# Designing a minibinder against a PaaI family thioesterase

The target is a PaaI family thioesterase from Tistrella.

Target sequence: MDPGTIDAGARLRAFVLSMPAARLLGFDFLDVAPGHVVLDLPFRPELGEHQGLFQGGILGALVDFAGASANATLLGPSEALMSLDYTVKLLRPARAAGLRAIGRVIDGGGRIGVASAELFLRDADGRVDDTGPVATGLVSTRRVDLRPRS

Starting minibinder sequence: GKKLKINDIMFFLAEEVEKAIKKDNPRLAAYLLNLLGYAQEMKKEGKITDKEAEDYLKSFGEYFGFSDKEAEKLMKKLMKYIEKVEKEQ

Folding the sequences together gives this model.
């Protein structure tokens, strides 16, 4: 491969999707752009609760990944993020073939980044129910420098 | 320490990324891609010392869950690659 053609979006996708928790959850990126990500999470019984809905903690995990990934789009190649906190509000029951998550940076220019994340139901054909989110949240992260300290 | 051409490091990392992907080792691929991204950013500096290179491999490695010994193993592969390239040139 040409070492000069690897872009920041490809590095971010590789970093996030290589995490054991991301692999367990099973989402993928549909879009990565400065300050903005779109994730897609297909439903599996392992992600569900007794009635076949997405379990609430799974919604929280996806909010965290979407918001943190949005903040991560603004990092340079020697930078990484450390999670500080997130909040999640579960708004409606989540029965669907999958979830679409949209992460957007609200304030990402400093050491502390804040992003929003909204989750929507989507059907088996990929159509998103845009009448309102099933969950929403805020995610805070701190930048860390990967370079050796001198 | 021995000075290493950053361009040689970039080609080494790109080759190792391809190997990691072929072996379905996503954590290693992510680690190598991030090192490659930083090497691209440093390209204008031309060269770094072998000690600096090892320090970067270890520091980035910690974040991706690699031990110092695993980073040292990668450093040994890098030095063998550099030696080969220098002899062919």

All structures and effects described here come from computational prediction rather than measurement.

## The binder's helices against the target's N-terminal region and loops

The first variant is A30→Y, in helix 2 of the binder, where alanine rests against A14 in a target helix. Predicted affinity decreases relative to the baseline, the best design so far, which at this point is the starting sequence. The tyrosine contacts target F15 instead of A14, while binder N34 and S59 gain hydrogen bonds to the backbone of target P77 and R147, respectively. A ring may be too bulky here, shifting the fit at a cost those bonds do not repay.

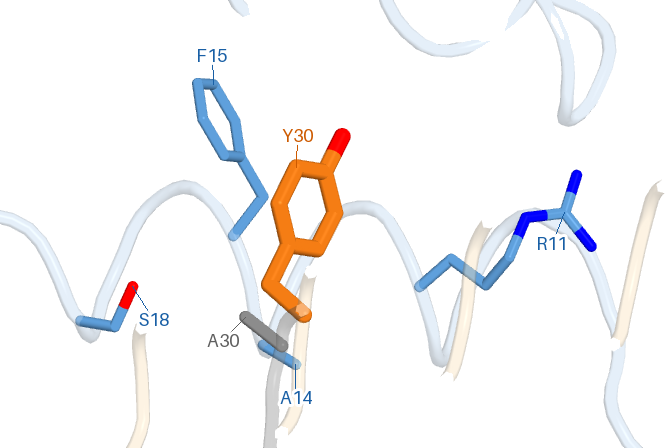
Binder A30→Y near target R11, A14, F15 and S18, with the old side chain gray, the new one orange and target residues blue. Each close-up shows one of several predicted models, with close polar atoms joined by dashes; a bond that most other predictions lack is treated as absent in the text.

Next come E18→M in helix 1 and E41→K in helix 2. Binder E18 lies against target M1 and hydrogen-bonds to its backbone, and E41 touches P77 in a target loop. With both mutations, binding is expected to fall below the baseline. Both new residues keep the packing, but the hydrogen bond disappears. That loss and the charge reversal at position 41 are each plausible causes, and this variant cannot separate them.

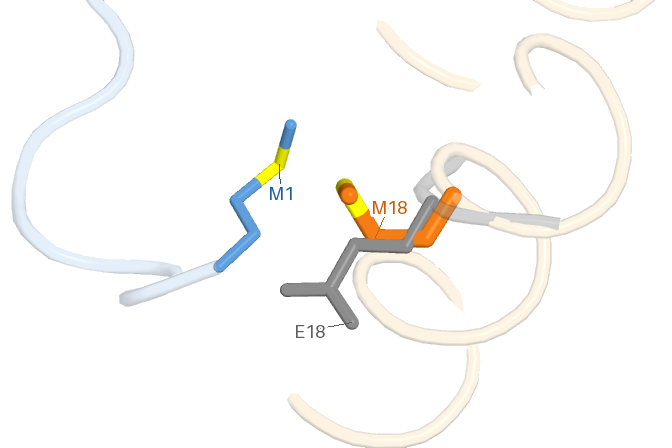
Binder E18→M beside target M1.

S59→T alters a serine in binder helix 3 that hydrogen-bonds to the backbone of target L146 and sits against P148. This variant has lower predicted affinity than the baseline. Threonine preserves both interactions, so the contacts offer no explanation. Its branched side chain may be less comfortable in a helix pressed against the target's C-terminal loop.

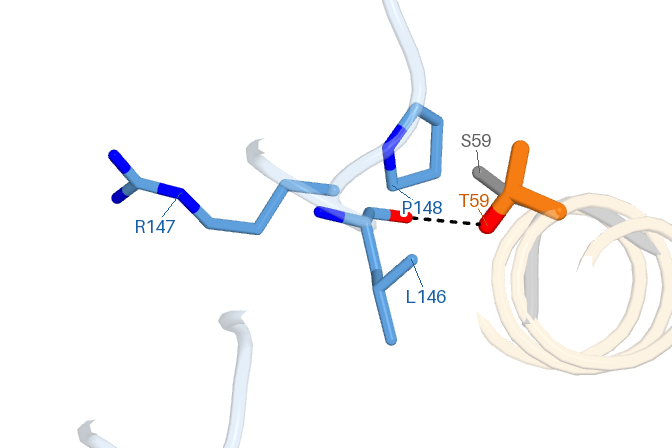
Binder S59→T with target L146, R147 and P148.

E41→D shortens the acidic binder side chain that touches target P77. Modelled binding is about level with the baseline, and the mutation is not kept. Aspartate still reaches P77, although binder F60 loses contact with target S78. The exact length of this acid seems to matter little.

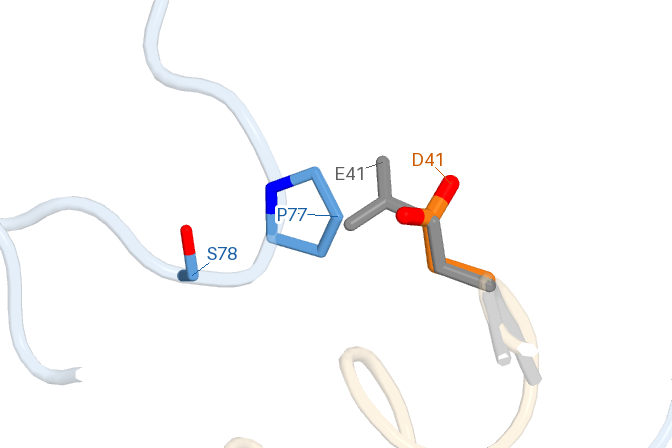
Binder E41→D near target P77 and S78.

Y63→L replaces a well-connected residue in binder helix 3. The tyrosine nestles against target F15, A80 and L146 and hydrogen-bonds to the backbone of L81, in a strand. Predicted affinity drops relative to the baseline. Leucine keeps the nonpolar contacts but has no hydroxyl to offer L81, and binder F60 again leaves target S78. Hydrophobic packing alone appears insufficient here.

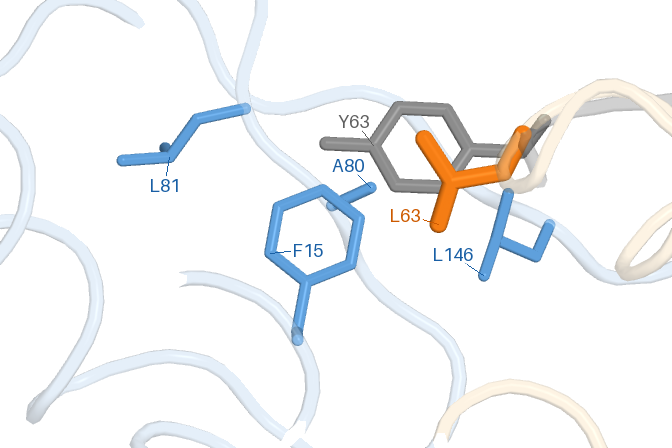
Binder Y63→L among target F15, A80, L81 and L146.

G37→F and S59→F together introduce aromatic rings into binder helices 2 and 3. G37 only grazes target R11 and P77, while S59 bonds to the L146 backbone and touches P148. Binding is expected to fall far below the baseline. The complex can no longer be modelled with confidence, so new contacts cannot be described. Crowding where small residues allowed a close approach is a likely cause, though neither mutation can be blamed individually.

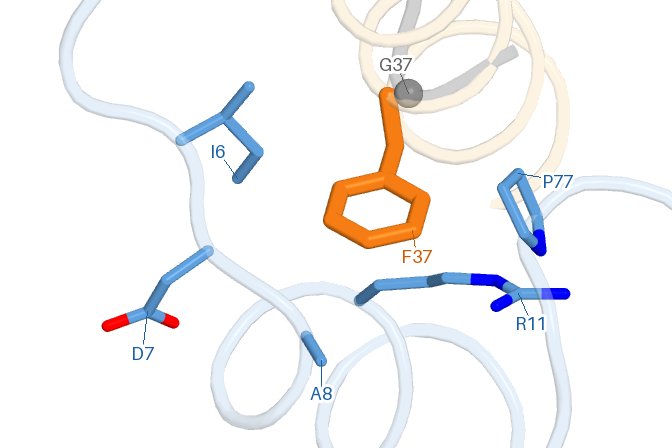
Binder G37→F with target I6, D7, A8, R11 and P77.

The next variant pairs A30→I, at the alanine touching target A14, with D55→N, at a helix 3 aspartate touching target P148. Its predicted affinity is below that of the baseline. Isoleucine reaches target A14 and F15, asparagine retains P148, and binder L33 and F60 pick up target R11 and R147, respectively. More contacts evidently need not mean a better design. The result fits a preference for a small residue at position 30, but losing the charge at 55 could also matter.

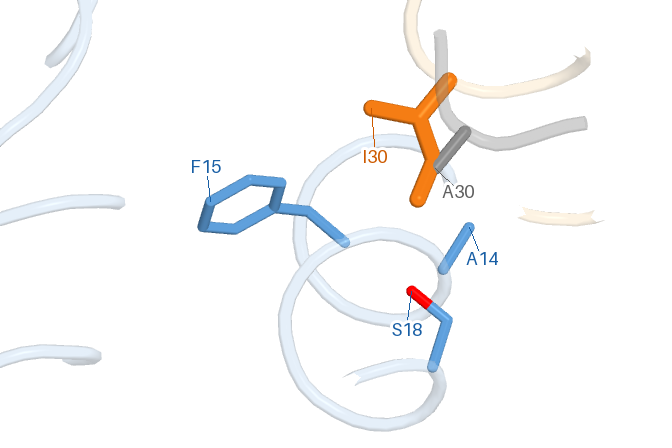
Binder A30→I beside target A14, F15 and S18.

## The rim and central patch of the interface

F11→K puts a charged side chain in binder helix 1, where phenylalanine leans on target P3. Computed binding is essentially unchanged, and the baseline stays. Lysine makes no lasting contact with the target, which suggests that the ring contributes little.

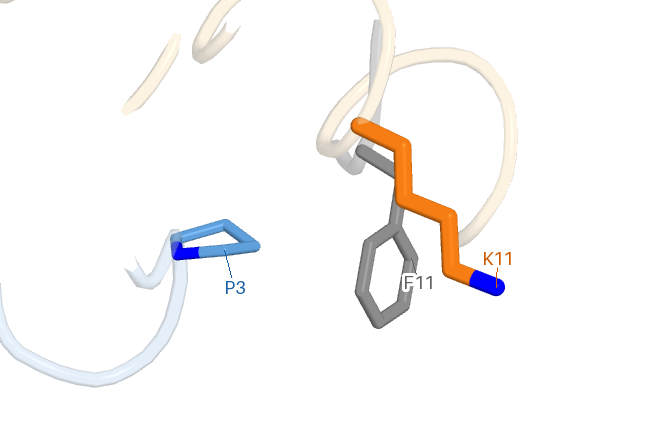
Binder F11→K near target P3.

K44→D reverses the charge of a binder helix 2 residue that has no persistent target contact. Predicted affinity increases, and this variant becomes the baseline. Aspartate does not engage the target either, but binder N34 gains a hydrogen bond to the backbone of target P77. The benefit is presumably indirect, through electrostatics or a shift of the helix. That bond also appeared with A30→Y, so it does not guarantee an improvement.

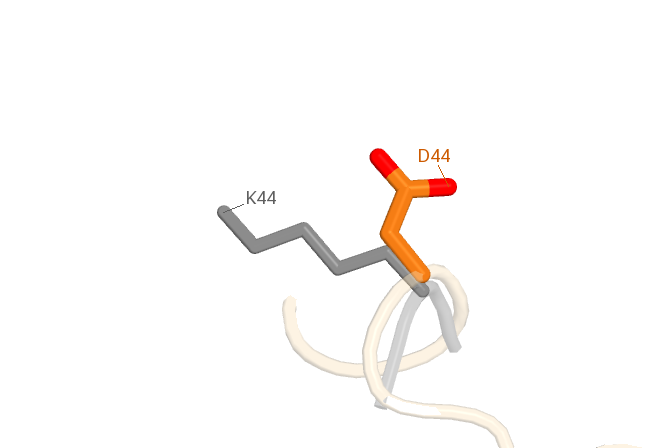
Binder K44→D, with no target residue close enough to be drawn.

Y63→Q returns to the binder tyrosine that touches target F15, A80 and L146 and bonds to L81. Binding is expected to weaken against the new baseline. Glutamine keeps A80 and L146 but loses both F15 and the L81 bond. Binder N34 also trades its P77 bond for contact with target R11, and binder L36 reaches target I6. Neither leucine nor glutamine reproduces tyrosine's combination of a broad ring and a far-reaching hydrogen-bonding group, which probably explains both results.

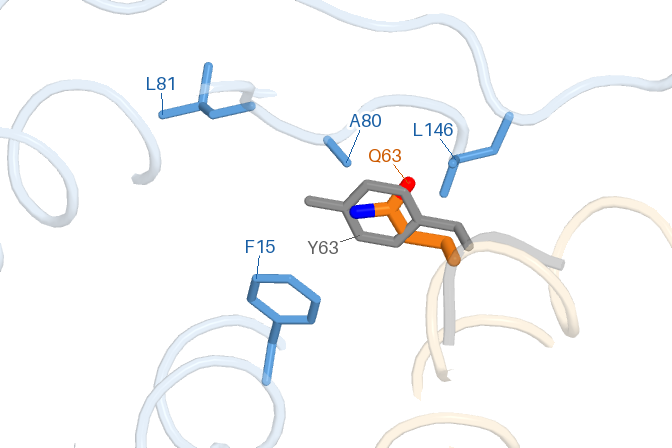
Binder Y63→Q among target F15, A80, L81 and L146.

F11→Y is now combined with P26→T. Binder F11 touches target P3, and P26, in helix 2, rests on target S18 and R23 in the current baseline. The variant roughly matches the baseline in predicted affinity, so neither mutation is kept. Tyrosine retains P3, threonine keeps S18 but loses R23, and binder L36 gains target I6. Both positions seem tolerant, unless opposing effects cancel.

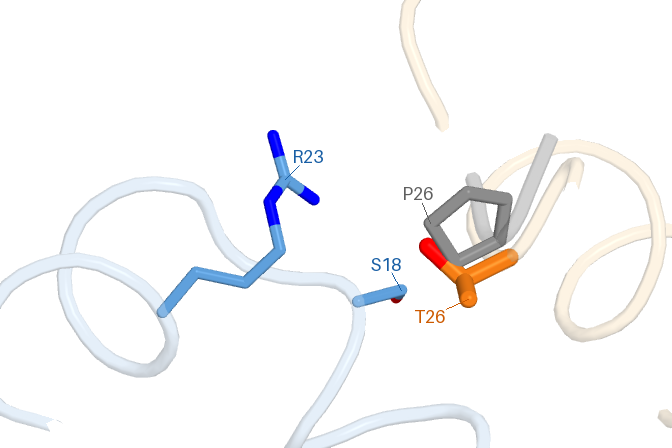
Binder P26→T near target S18 and R23.

F11→A strips away the binder ring that meets target P3. Modelled binding is flat, and the baseline is unchanged. Alanine has no stable contact with the target. As with lysine, the simplest reading is that this contact is dispensable.

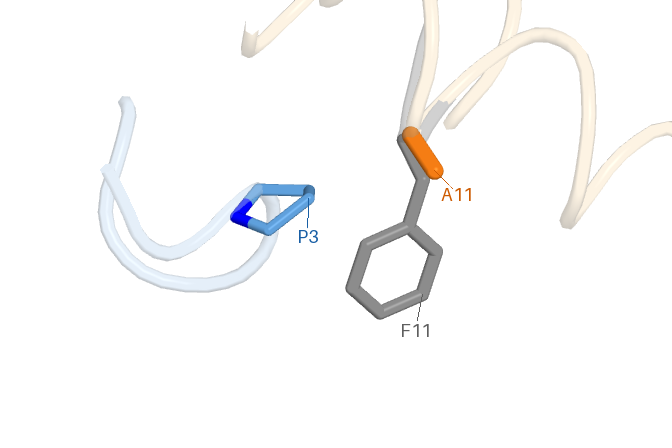
Binder F11→A near target P3.

## Around the target's C-terminal loop, P77 and P3

F11→Y appears again, this time with Y56→N. Binder F11 touches target P3, while Y56, in helix 3, lies against target R147 and P148. Predicted affinity rises, and both mutations enter the baseline. Y11 keeps P3, and N56 keeps P148 but gives up R147. The tolerance of position 11 points toward Y56→N as the cause, perhaps because a smaller residue lets the loop settle. However, it is never tested alone, and the contacts show no clear gain.

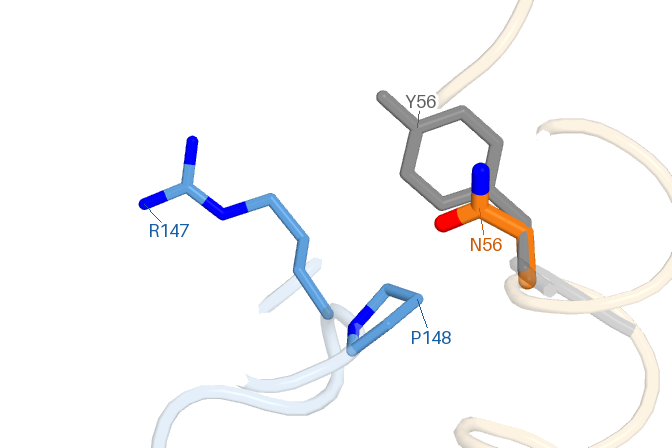
Binder Y56→N beside target R147 and P148.

N34→Q in helix 2 comes with L57→F in helix 3. Binder N34 hydrogen-bonds to the backbone of target P77, whereas L57 has no consistent target contact. Binding is expected to exceed the baseline, and both mutations are carried forward. Glutamine, longer by a methylene, bonds to the backbone of both P77 and E79 and also touches target L146. That reach is an attractive explanation, but F57, still without a target contact, might contribute through packing within the binder.

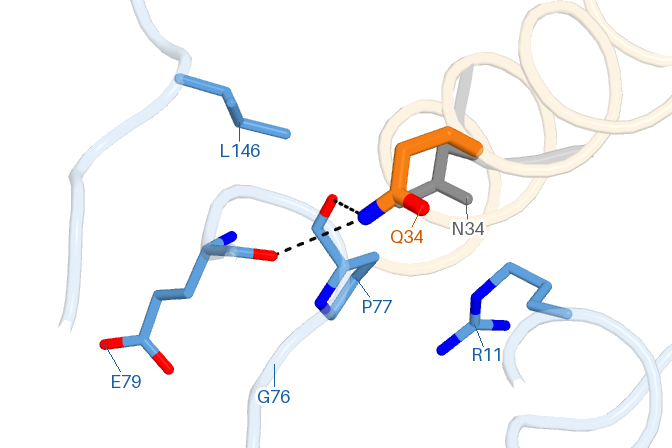
Binder N34→Q with target R11, G76, P77, E79 and L146.

Q40→H replaces a binder helix 2 glutamine that hydrogen-bonds to the backbone of target P3. The variant is about equal to the baseline in predicted affinity and is not adopted. Histidine merely brushes target P3 and G4, so the lost bond appears to be worth little.

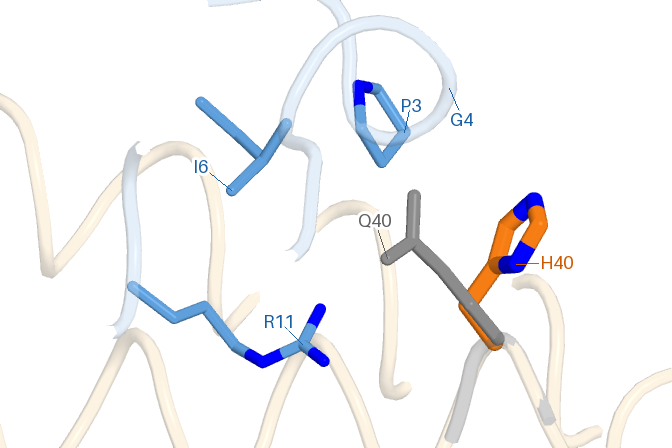
Binder Q40→H near target P3, G4, I6 and R11.

G37→A is paired with A71→V. Binder G37 skims target R11 and P77, and A71, in helix 4, makes no sustained target contact. Computed binding holds about level, leaving the baseline in place. A37 now packs against R11 and P77, V71 remains out of contact, and binder A30 shifts from target A14 to F15. There seems to be room for a methyl group at position 37, with no evident reward.

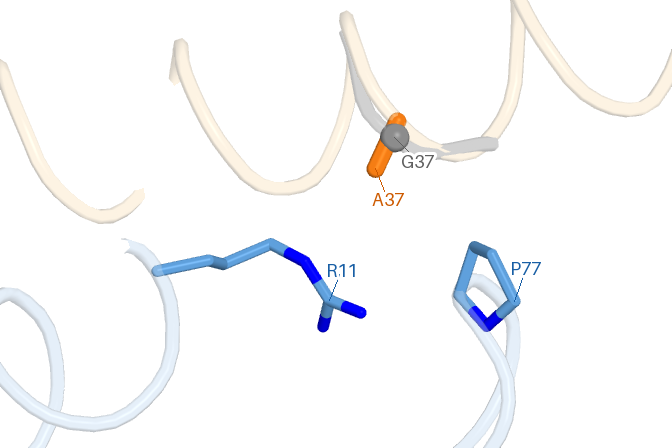
Binder G37→A beside target R11 and P77.

## What the target wants from a binder

The best design carries F11→Y, N34→Q, K44→D, Y56→N and L57→F. Its interface is modelled with confidence, and its predicted binding is far better than that of the starting design.

Final sequence: GKKLKINDIMYFLAEEVEKAIKKDNPRLAAYLLQLLGYAQEMKDEGKITDKEAEDNFKSFGEYFGFSDKEAEKLMKKLMKYIEKVEKEQ

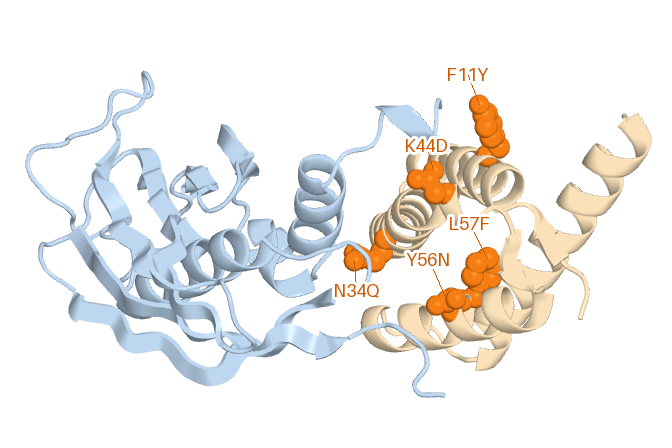
The whole final complex, with the target pale blue, the binder pale orange and side chains that differ from the start as orange spheres.

The predictions favor a binder that combines nonpolar packing with hydrogen bonds to the target's backbone. The clearest case is tyrosine at binder position 63, which covers target F15, A80 and L146 while bonding to L81. Serine is preferred over threonine at 59, against the target's C-terminal loop, and glutamine at 34 reaches the P77 and E79 backbone. Binder Y38, F60 and F64 add aromatic contacts nearby, although their importance is untested.

The predictions also favor aspartate at binder position 44 and, with less certain individual credit, asparagine at 56 and phenylalanine at 57. Near the target's N terminus, binder positions 11 and 40 tolerate change, while E18 is prudently kept for its bond to M1. Either acid serves at 41. The changes to avoid are bulk at positions 30, 37 and 59, loss of Y63, and the pairing of M18 with K41, bearing in mind that the evidence against bulk at 37 comes only from a double mutation.